# Side-chain swaps in a minibinder against a molybdopterin synthase sulfur carrier subunit

The target is the molybdopterin synthase sulfur carrier subunit from Alphaproteobacteria.

Target sequence: MMKILYFAWLRTTIGCTEEEITLPDNVTCVKEVLNHLRSKGGVYEQALGEDKVIRVALNQDYVQDDAPVSNNDEFAIFPPVTGG

Starting binder sequence: SPEEERAILDLINEGYSAGYNILSPAYKKAKAEGSEKAIAEVKRLEVILAKFLLFALKILRELAQQ

The predicted pose of the binder on its target:
């Protein structure tokens, strides 16, 4: 399972500090994980919508949107100060 | 222990959030004033804050492996 960590105002908006998911077979990179979370709607779209600027670290390192992911990865999501 | 790991994770979040709450208004002020120097300084400090977050997470996970 992938562990997802939320930081700063993301914790309050989502309503949890962390969660575990099993990656669907068609979710293979960082961008696709974000799209999967957004598809849950509600607070996830509020926090992670395409109009929001967010950063991702995979296994404690910065990554690009196309970086591959797998189950057992740690996926940390946090808002940048500058918003982009 | 899981309780200790969670407590440390919460402390890491508190540290990041504190930096965010200081730097976010500073960035908005710098942009409103059009100060390229102030914008660059906040961006530099943001890099340091993000490195703190990632480094603290890395240390937590390495200690959990011990």
């Amino acid at each position: 399972m992938m562990k997802i960590l939320y930081f700063a105002w993301l914790r309050t908006t989502i309503g949890c500090t962390e969660e575990e998911i099993t990656l669907p077979d068609n979710v293979t990179c960082v961008k696709e994980v974000l799209n999967h979370l957004r598809s849950k709607g509600g607070v996830y779209e509020q926090a992670l919508g395409e109009d929001k600027v967010i950063r991702v670290a995979l296994n404690q390192d910065y990554v690009q949107d196309d970086a591959p992911v797998s189950n057992n990865d740690e996926f940390a999501i946090f808002p940048p100060v500058t918003g982009g | 222990s899981p309780e200790e790991e969670r407590a440390i994770l919460d402390l890491i979040n508190e540290g990041y959030s504190a930096g965010y709450n200081i730097l976010s208004p500073a960035y908005k002020k710098a942009k409103a004033e059009g100060s390229e120097k102030a914008i660059a300084e906040v961006k530099r400090l943001e890099v340091i804050l993000a490195k703190f977050l990632l480094f603290a997470l890395k240390i937590l996970r390495e200690l959990a492996q011990q």

All structures and outcomes here are computed, with each verdict coming from a prediction rather than an assay.

## 1. S24R/V42I

Binder Ser24 (helix 1) and Val42 (helix 2) only graze target Val81. The interface after these swaps is predicted to be more stable, and the variant becomes the parent sequence. Arg24 lies against target Val81 and hydrogen-bonds to the backbone there and at Gly83, while binder Lys31 gains a bond to target Gly84. Ile42 stays peripheral, so arginine's reach to the target's tail is the likelier cause.

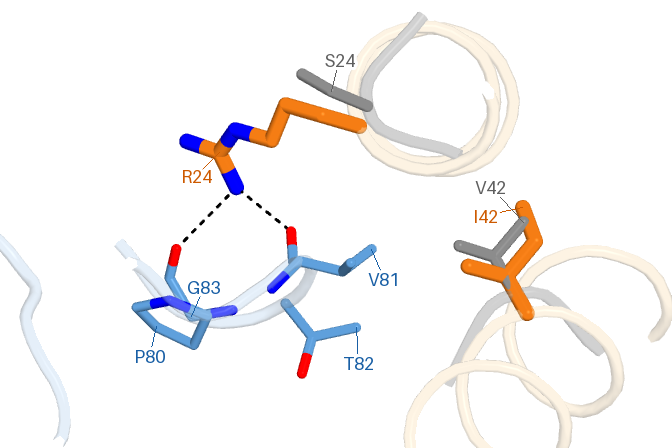
S24R/V42I beside target Pro80 to Gly83, with old side chains gray, new ones orange and target residues blue. Only one of the repeated predictions is pictured each time, with dashes for its possible hydrogen bonds; a bond that most other predictions lack is treated as absent in the text.

## 2. L9N/A50S/K58N

Binder Leu9 touches target Leu5, Ala50 touches target Tyr62, and Lys58 forms a salt bridge with target Asp61. The computed call is far worse, and the parent stays. Ser50 keeps its contact, but Asn9 only skims the surface and Asn58 loses the bridge. Giving up both hydrophobic contact and a charge pair probably explains the drop.

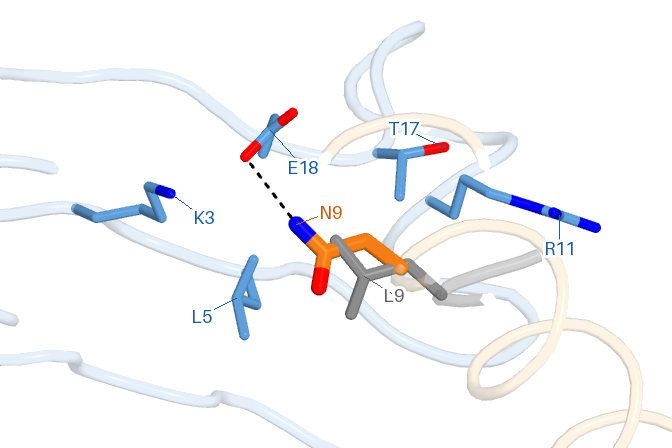
L9N near target Leu5, Thr17 and Glu18.

## 3. L53V/L57M/K58N

On binder helix 2, Leu53 meets target Phe7 and Phe78, Leu57 meets Phe7 and Gln60, and Lys58 pairs with Asp61. The variant shows much poorer predicted binding and is dropped. Val53 retains both aromatic partners and Met57 retains target Phe7. The bridge to Asp61 again disappears, making it a plausible contributor.

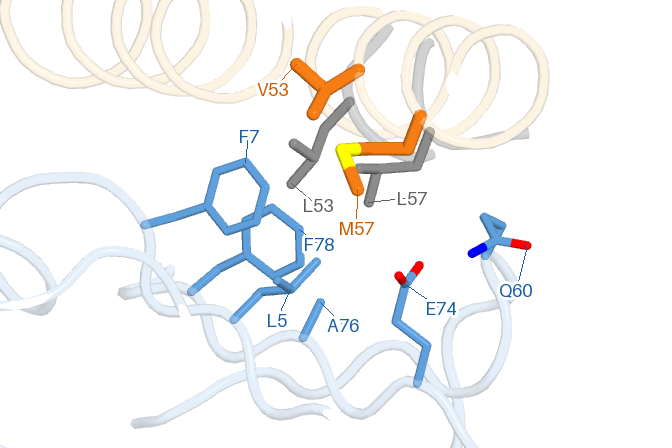
L57M and L53V near target Phe7, Gln60 and Phe78.

## 4. E46V/L53F

Binder Glu46 hydrogen-bonds to the target backbone at Val81 and Thr82 and to the Thr82 side chain; binder Leu53 contacts target Phe7 and Phe78. The modelled interface is less stable, so the parent stands. Phe53 keeps the same partners, whereas Val46 merely touches target Val81. The missing carboxylate, an acceptor for the tail's polar groups, is the likely cost.

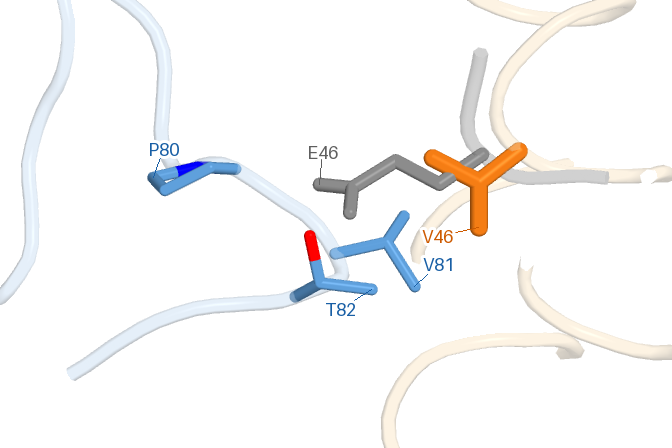
E46V beside target Pro80, Val81 and Thr82.

## 5. Y20L/E46F/L49I

Binder Tyr20 hydrogen-bonds to target Trp9 and nestles against Pro79 to Val81. Binder Glu46 bonds to the tail, and Leu49 brushes target Val81. The prediction is worse, and none of the swaps is kept. Leu20 reaches only target Val81, Phe46 rests on Pro80 and Val81, and Ile49 loses touch. Nonpolar contact apparently cannot replace the hydrogen bonds.

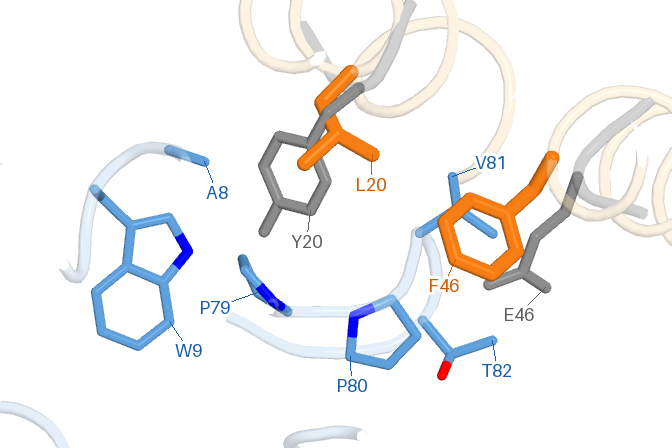
Y20L and E46F among target Trp9 and Pro79 to Thr82.

## 6. Y20R/R24K/L53N

Binder Tyr20 engages target Trp9, Arg24 holds the tail backbone, and Leu53 covers target Phe7 and Phe78. Predicted binding is much poorer, leaving the parent in place. Arg20 bonds to the target backbone at Pro79 and Pro80 but abandons Trp9, and Asn53 leaves the aromatic patch. Lys24 loses arginine's hydrogen bonds, suggesting that positive charge alone is insufficient there.

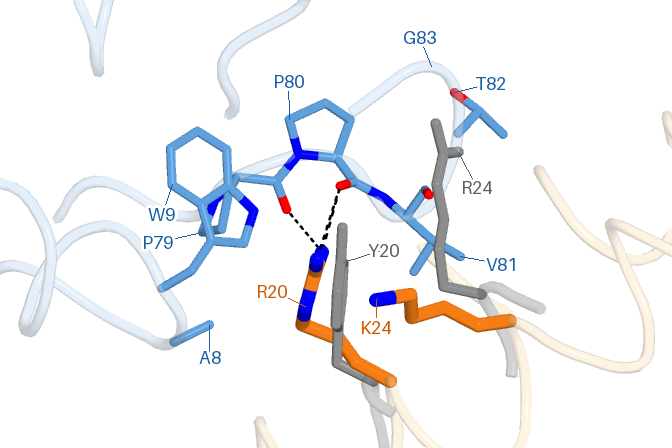
Y20R and R24K near target Trp9 and Pro79 to Gly83.

## 7. N13D/V47A

Binder Asn13 touches target Phe7 and Arg11 and bonds to the Ala8 backbone; binder Val47 has no lasting contact. The interface is predicted to be about as stable as before, and the parent is retained. Asp13 preserves these contacts and adds a salt bridge to target Arg11, while Ala47 stays clear. The contacts do not explain why the bridge brings no gain.

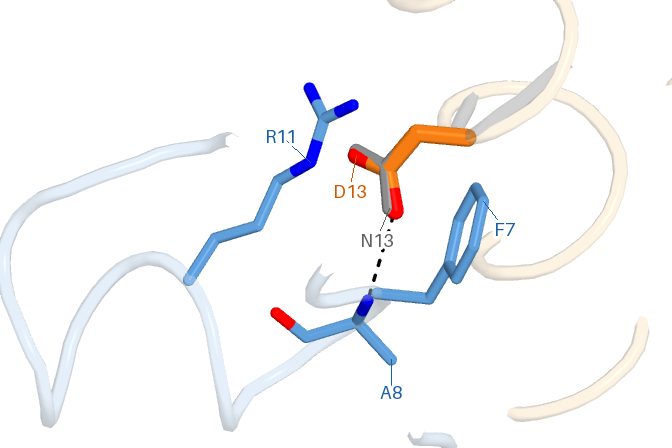
N13D beside target Phe7, Ala8 and Arg11.

## 8. N13I/Y16L/E46L

Binder Asn13, Tyr16 and Glu46 hydrogen-bond to the target backbone at Ala8, Pro79 and Val81/Thr82, respectively. The computed verdict is far worse, and the variant is discarded. It cannot be placed reliably on the target, so its contacts are unknown. The aliphatic replacements cannot make those bonds, which may leave the binder without anchors.

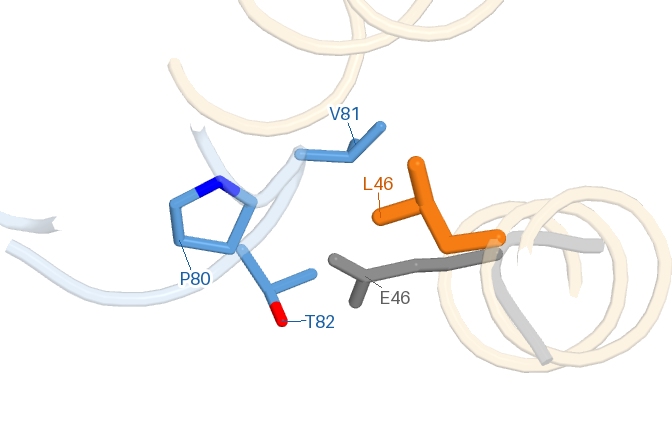
E46L near target Pro80 to Thr82, with the variant laid onto the parent's pose.

## 9. R24S/A50V/L54H

Binder Arg24 bonds to target Val81 and Gly83, Ala50 touches target Tyr62, and Leu54 lies along target Gln60 to Tyr62. The variant shows poorer modelled binding and is not kept. Val50 shifts to target Phe78, and His54 adds target Ala57. Ser24 is too short for the backbone bonds, a likely cause, although the polar histidine may also cost something.

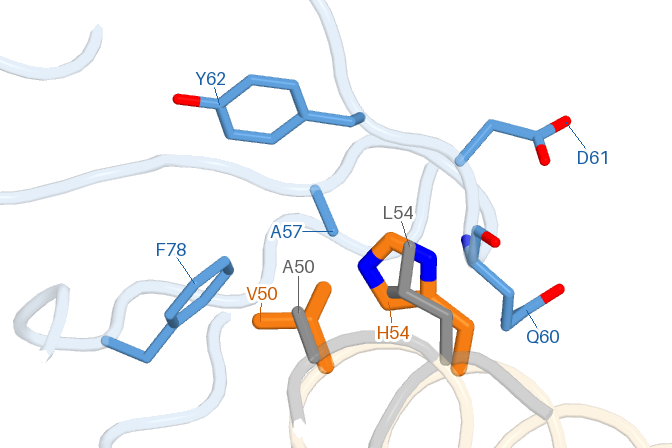
L54H and A50V near target Ala57, Gln60 to Tyr62, and Phe78.

## 10. L9Q/K31S/E46F

Binder Leu9 contacts target Leu5, while Lys31 and Glu46 bond to the tail at target Gly84 and Val81/Thr82. The predicted interface is far less stable, and the parent remains. No dependable binding mode emerges. Removing polar links to the tail together with a hydrophobic contact at the far end may be too much to absorb.

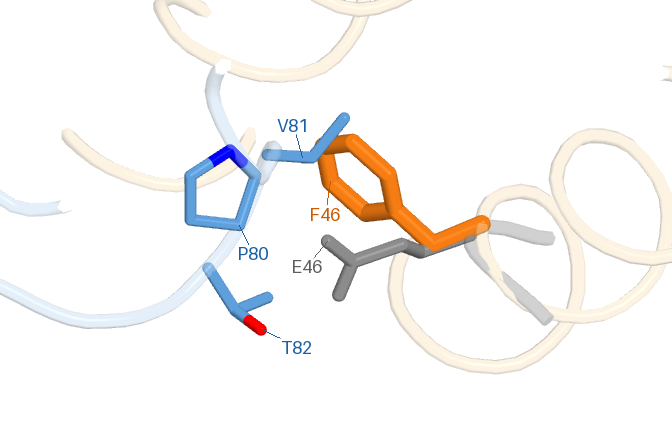
E46F near target Pro80 to Thr82, with the variant superposed on the parent's pose.

## 11. R6T/L57E

Binder Arg6 touches target Thr17, and Leu57 touches target Phe7 and Gln60. The computed call is worse, so both swaps are dropped. Thr6 falls out of contact. Glu57 trades target Phe7 for Leu5 and approaches target Glu74, so an acid probably suffers from both nonpolar surroundings and charge repulsion.

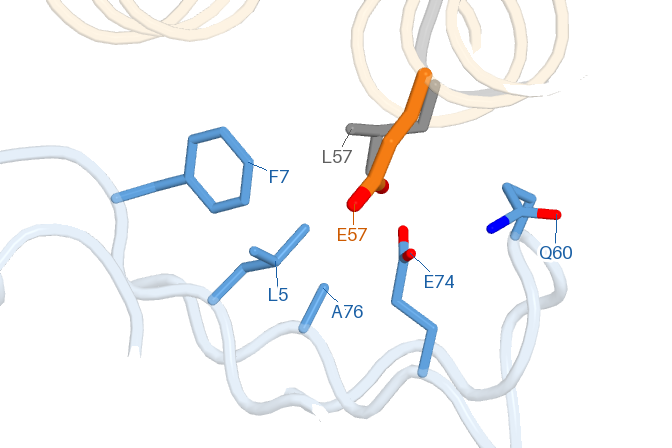
L57E among target Leu5, Phe7, Gln60 and Glu74.

## 12. R6W/S17M/Y20D

Binder Arg6 meets target Thr17, Ser17 grazes target Ala8, and Tyr20 spans target Trp9 and Pro79 to Val81. Predicted binding is much poorer, and the parent is unchanged. Trp6 makes no persistent contact, Met17 settles against target Ala8, and Asp20 retains only target Val81. A short acid seems a poor substitute for a ring between tryptophan and prolines.

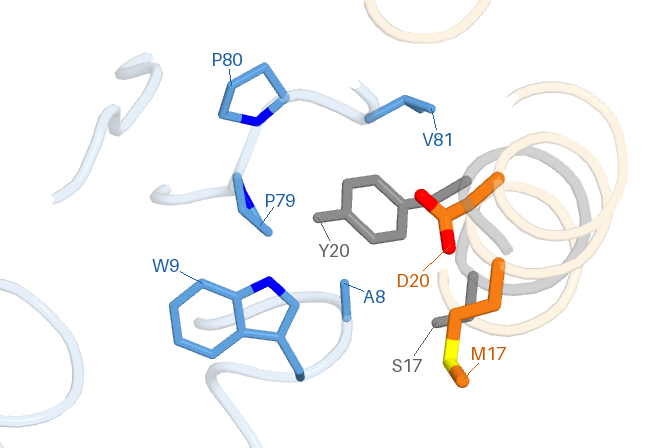
Y20D and S17M near target Ala8, Trp9 and Pro79 to Val81.

## 13. R6W/L9V/L53F

Binder Arg6 touches target Thr17, Leu9 touches target Leu5, and Leu53 touches target Phe7 and Phe78. The modelled interface is about as stable as before, and the parent is kept. Trp6 skims target Glu18, Val9 moves to Phe7, and Phe53 keeps both partners. This patch appears to accept different hydrophobic shapes. The result also points toward E46V in variant 4, and away from R6W in variant 12, as explanations for those losses.

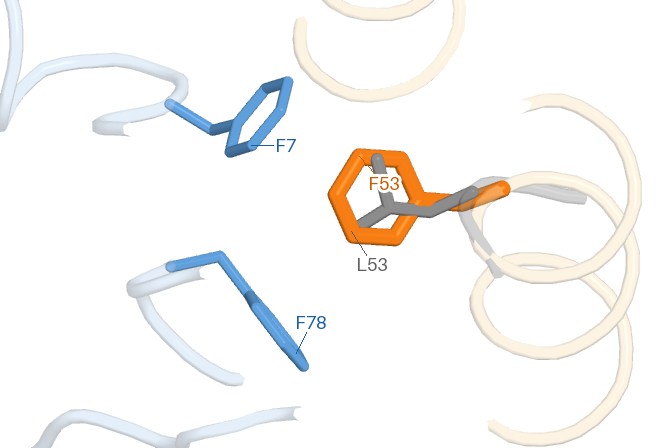
L53F against target Phe7 and Phe78.

## 14. N13D/A50I/K58R

Binder Asn13 sits by target Phe7, Ala8 and Arg11, Ala50 touches target Tyr62, and Lys58 pairs with target Asp61. The prediction is better, and this variant becomes the parent sequence. Asp13 bridges to target Arg11, Ile50 reaches Phe78, and Arg58 preserves the Asp61 bridge. Because N13D brought no gain in variant 7, fuller hydrophobic contact at 50 or the arginine may matter more, but neither is isolated.

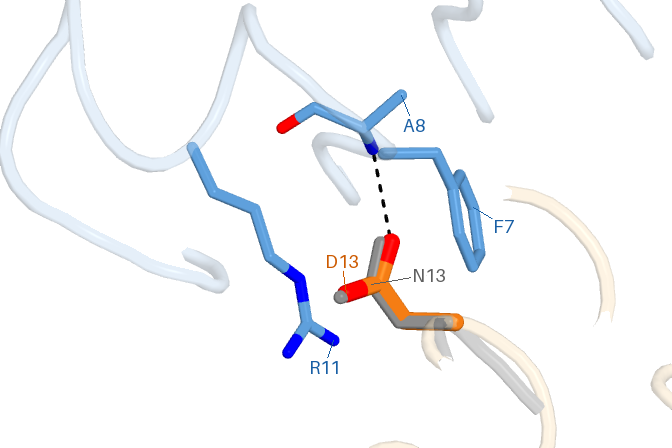
N13D next to target Phe7, Ala8 and Arg11.

## 15. L23V/Y27L/R61N

Binder Leu23 and Tyr27 rest on target Val81, Tyr27 also meets Thr82, and Arg61 forms a salt bridge with target Glu74. The variant shows poorer predicted binding and is set aside. Val23 and Leu27 keep their partners, while Asn61 touches target Gln60 instead. The lost bridge is the clearest candidate, though smaller side chains may also cover the tail less well.

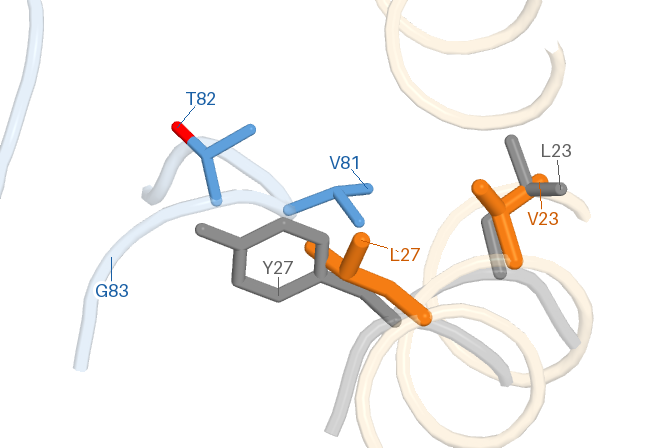
Y27L and L23V beside target Val81 to Gly83.

## 16. Y16D/E46R

Binder Tyr16 contacts target Ala8 and Phe78 and bonds to the Pro79 backbone; binder Glu46 bonds to the tail. The interface is predicted to be far less stable, and the parent stays. The variant has no trustworthy placement. Aspartate lacks tyrosine's ring and reach, and arginine turns an acceptor into a donor, so either swap could be responsible.

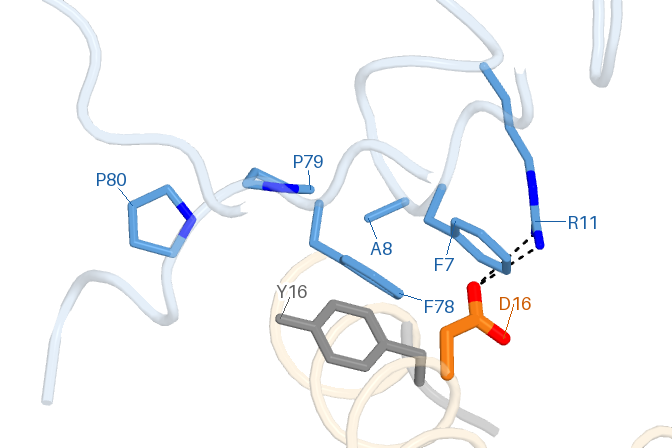
Y16D near target Ala8, Phe78 and Pro79.

## 17. E4R/A32S/I42V

Binder Glu4 and Ala32 make no consistent target contact, and Ile42 only brushes target Val81. The computed call is better, and the variant becomes the parent sequence. Arg4 and Ser32 remain off the interface and Val42 stays marginal, while binder Ile50 gains target Tyr62. These contacts do not clearly explain the gain. Restoring valine does suggest that V42I was dispensable in variant 1.

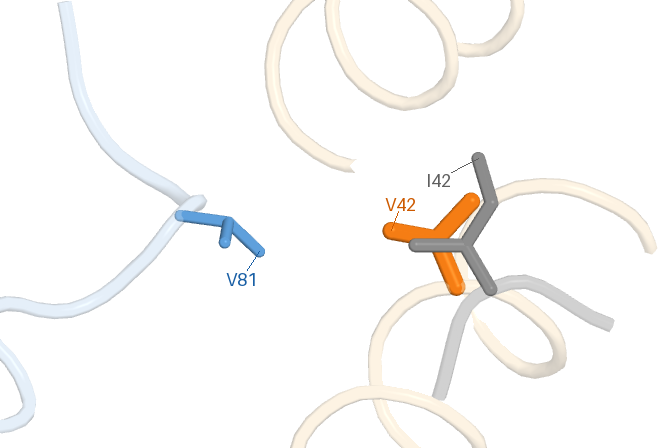
I42V near target Val81, with the old binder laid onto the new pose.

## 18. K31H/E46F/V47L

Binder Lys31 now only grazes target Gly84, Glu46 bonds to the target Val81 backbone, and Val47 lies clear of the target. Modelled binding is much poorer, so the parent stands. His31 loses touch, Leu47 reaches target Tyr62, and Phe46 contacts Val81 without the bond. Binder Tyr20 and Leu23 also lose Val81, suggesting that the tail no longer sits properly.

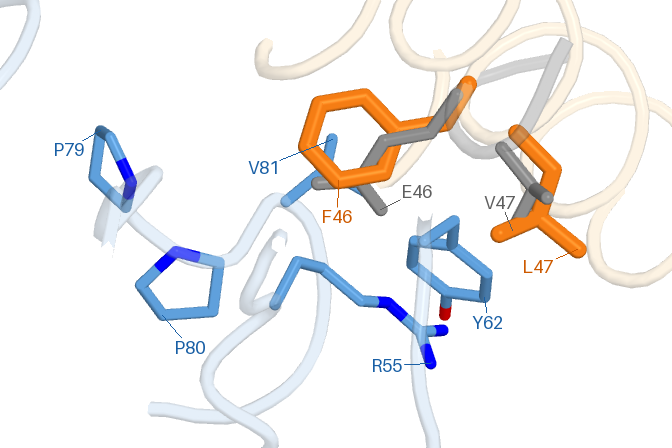
E46F and V47L near target Tyr62 and Pro79 to Val81.

## 19. Y20H/K43L/L54H

Binder Tyr20 engages target Trp9 and Pro79 to Val81, Lys43 touches target Thr82, and Leu54 touches target Asp61 and Tyr62. The predicted interface is far less stable, and the variant is dropped. Its position on the target is too uncertain to read contacts from. Histidine may be too short at 20 or too polar at 54, but the swaps cannot be separated.

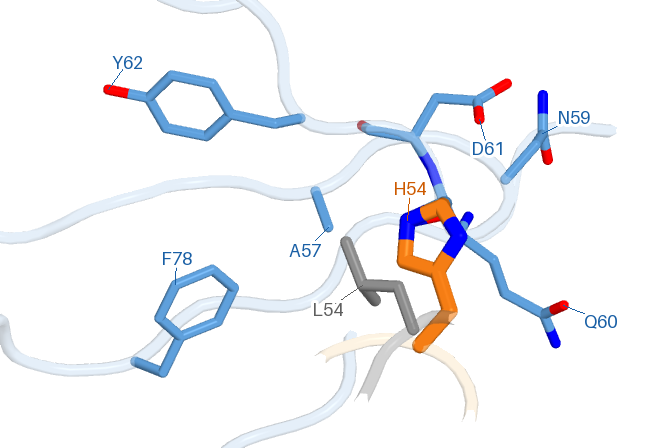
L54H near target Gln60, Asp61 and Tyr62.

## What the target wants from a binder

The best design overall is variant 17, predicted with a confident interface to be far better than the start. It carries E4R/N13D/S24R/A32S/A50I/K58R.

Final binder sequence: SPERERAILDLIDEGYSAGYNILRPAYKKAKSEGSEKAIAEVKRLEVILIKFLLFALRILRELAQQ

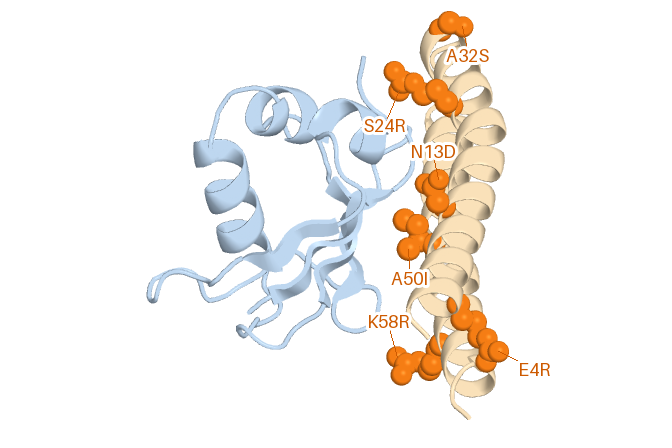
The final complex, with the target pale blue, the binder pale orange and side chains that differ from the start as orange spheres.

The predictions favor holding the target's tail, Pro79 to Gly83, with both packing and hydrogen bonds. On the binder, this means tyrosines at 16 and 20, arginine at 24 and glutamate at 46, with Leu23 and Tyr27 alongside. Tyr16 bonds to the target Pro79 backbone, Tyr20 to Trp9, and Arg24 and Glu46 to the backbone at Val81. Every variant replacing one of these hydrogen-bonding residues fares worse, although always with other swaps present.

Over target Leu5, Phe7, Tyr62 and Phe78, the predictions favor hydrophobic side chains at binder positions 9, 50, 53, 54 and 57, with some freedom of shape at 9 and 53. Around this patch they favor complementary charges: Asp10 and either aspartate or asparagine at 13 facing target Arg11, and long basic residues at 58 and 61 facing target Asp61 and Glu74.

The changes to avoid, on these predictions, are nonpolar replacements for the backbone-binding residues, polar side chains on the hydrophobic patch, an acid near target Glu74, and short neutral residues in place of the salt bridges.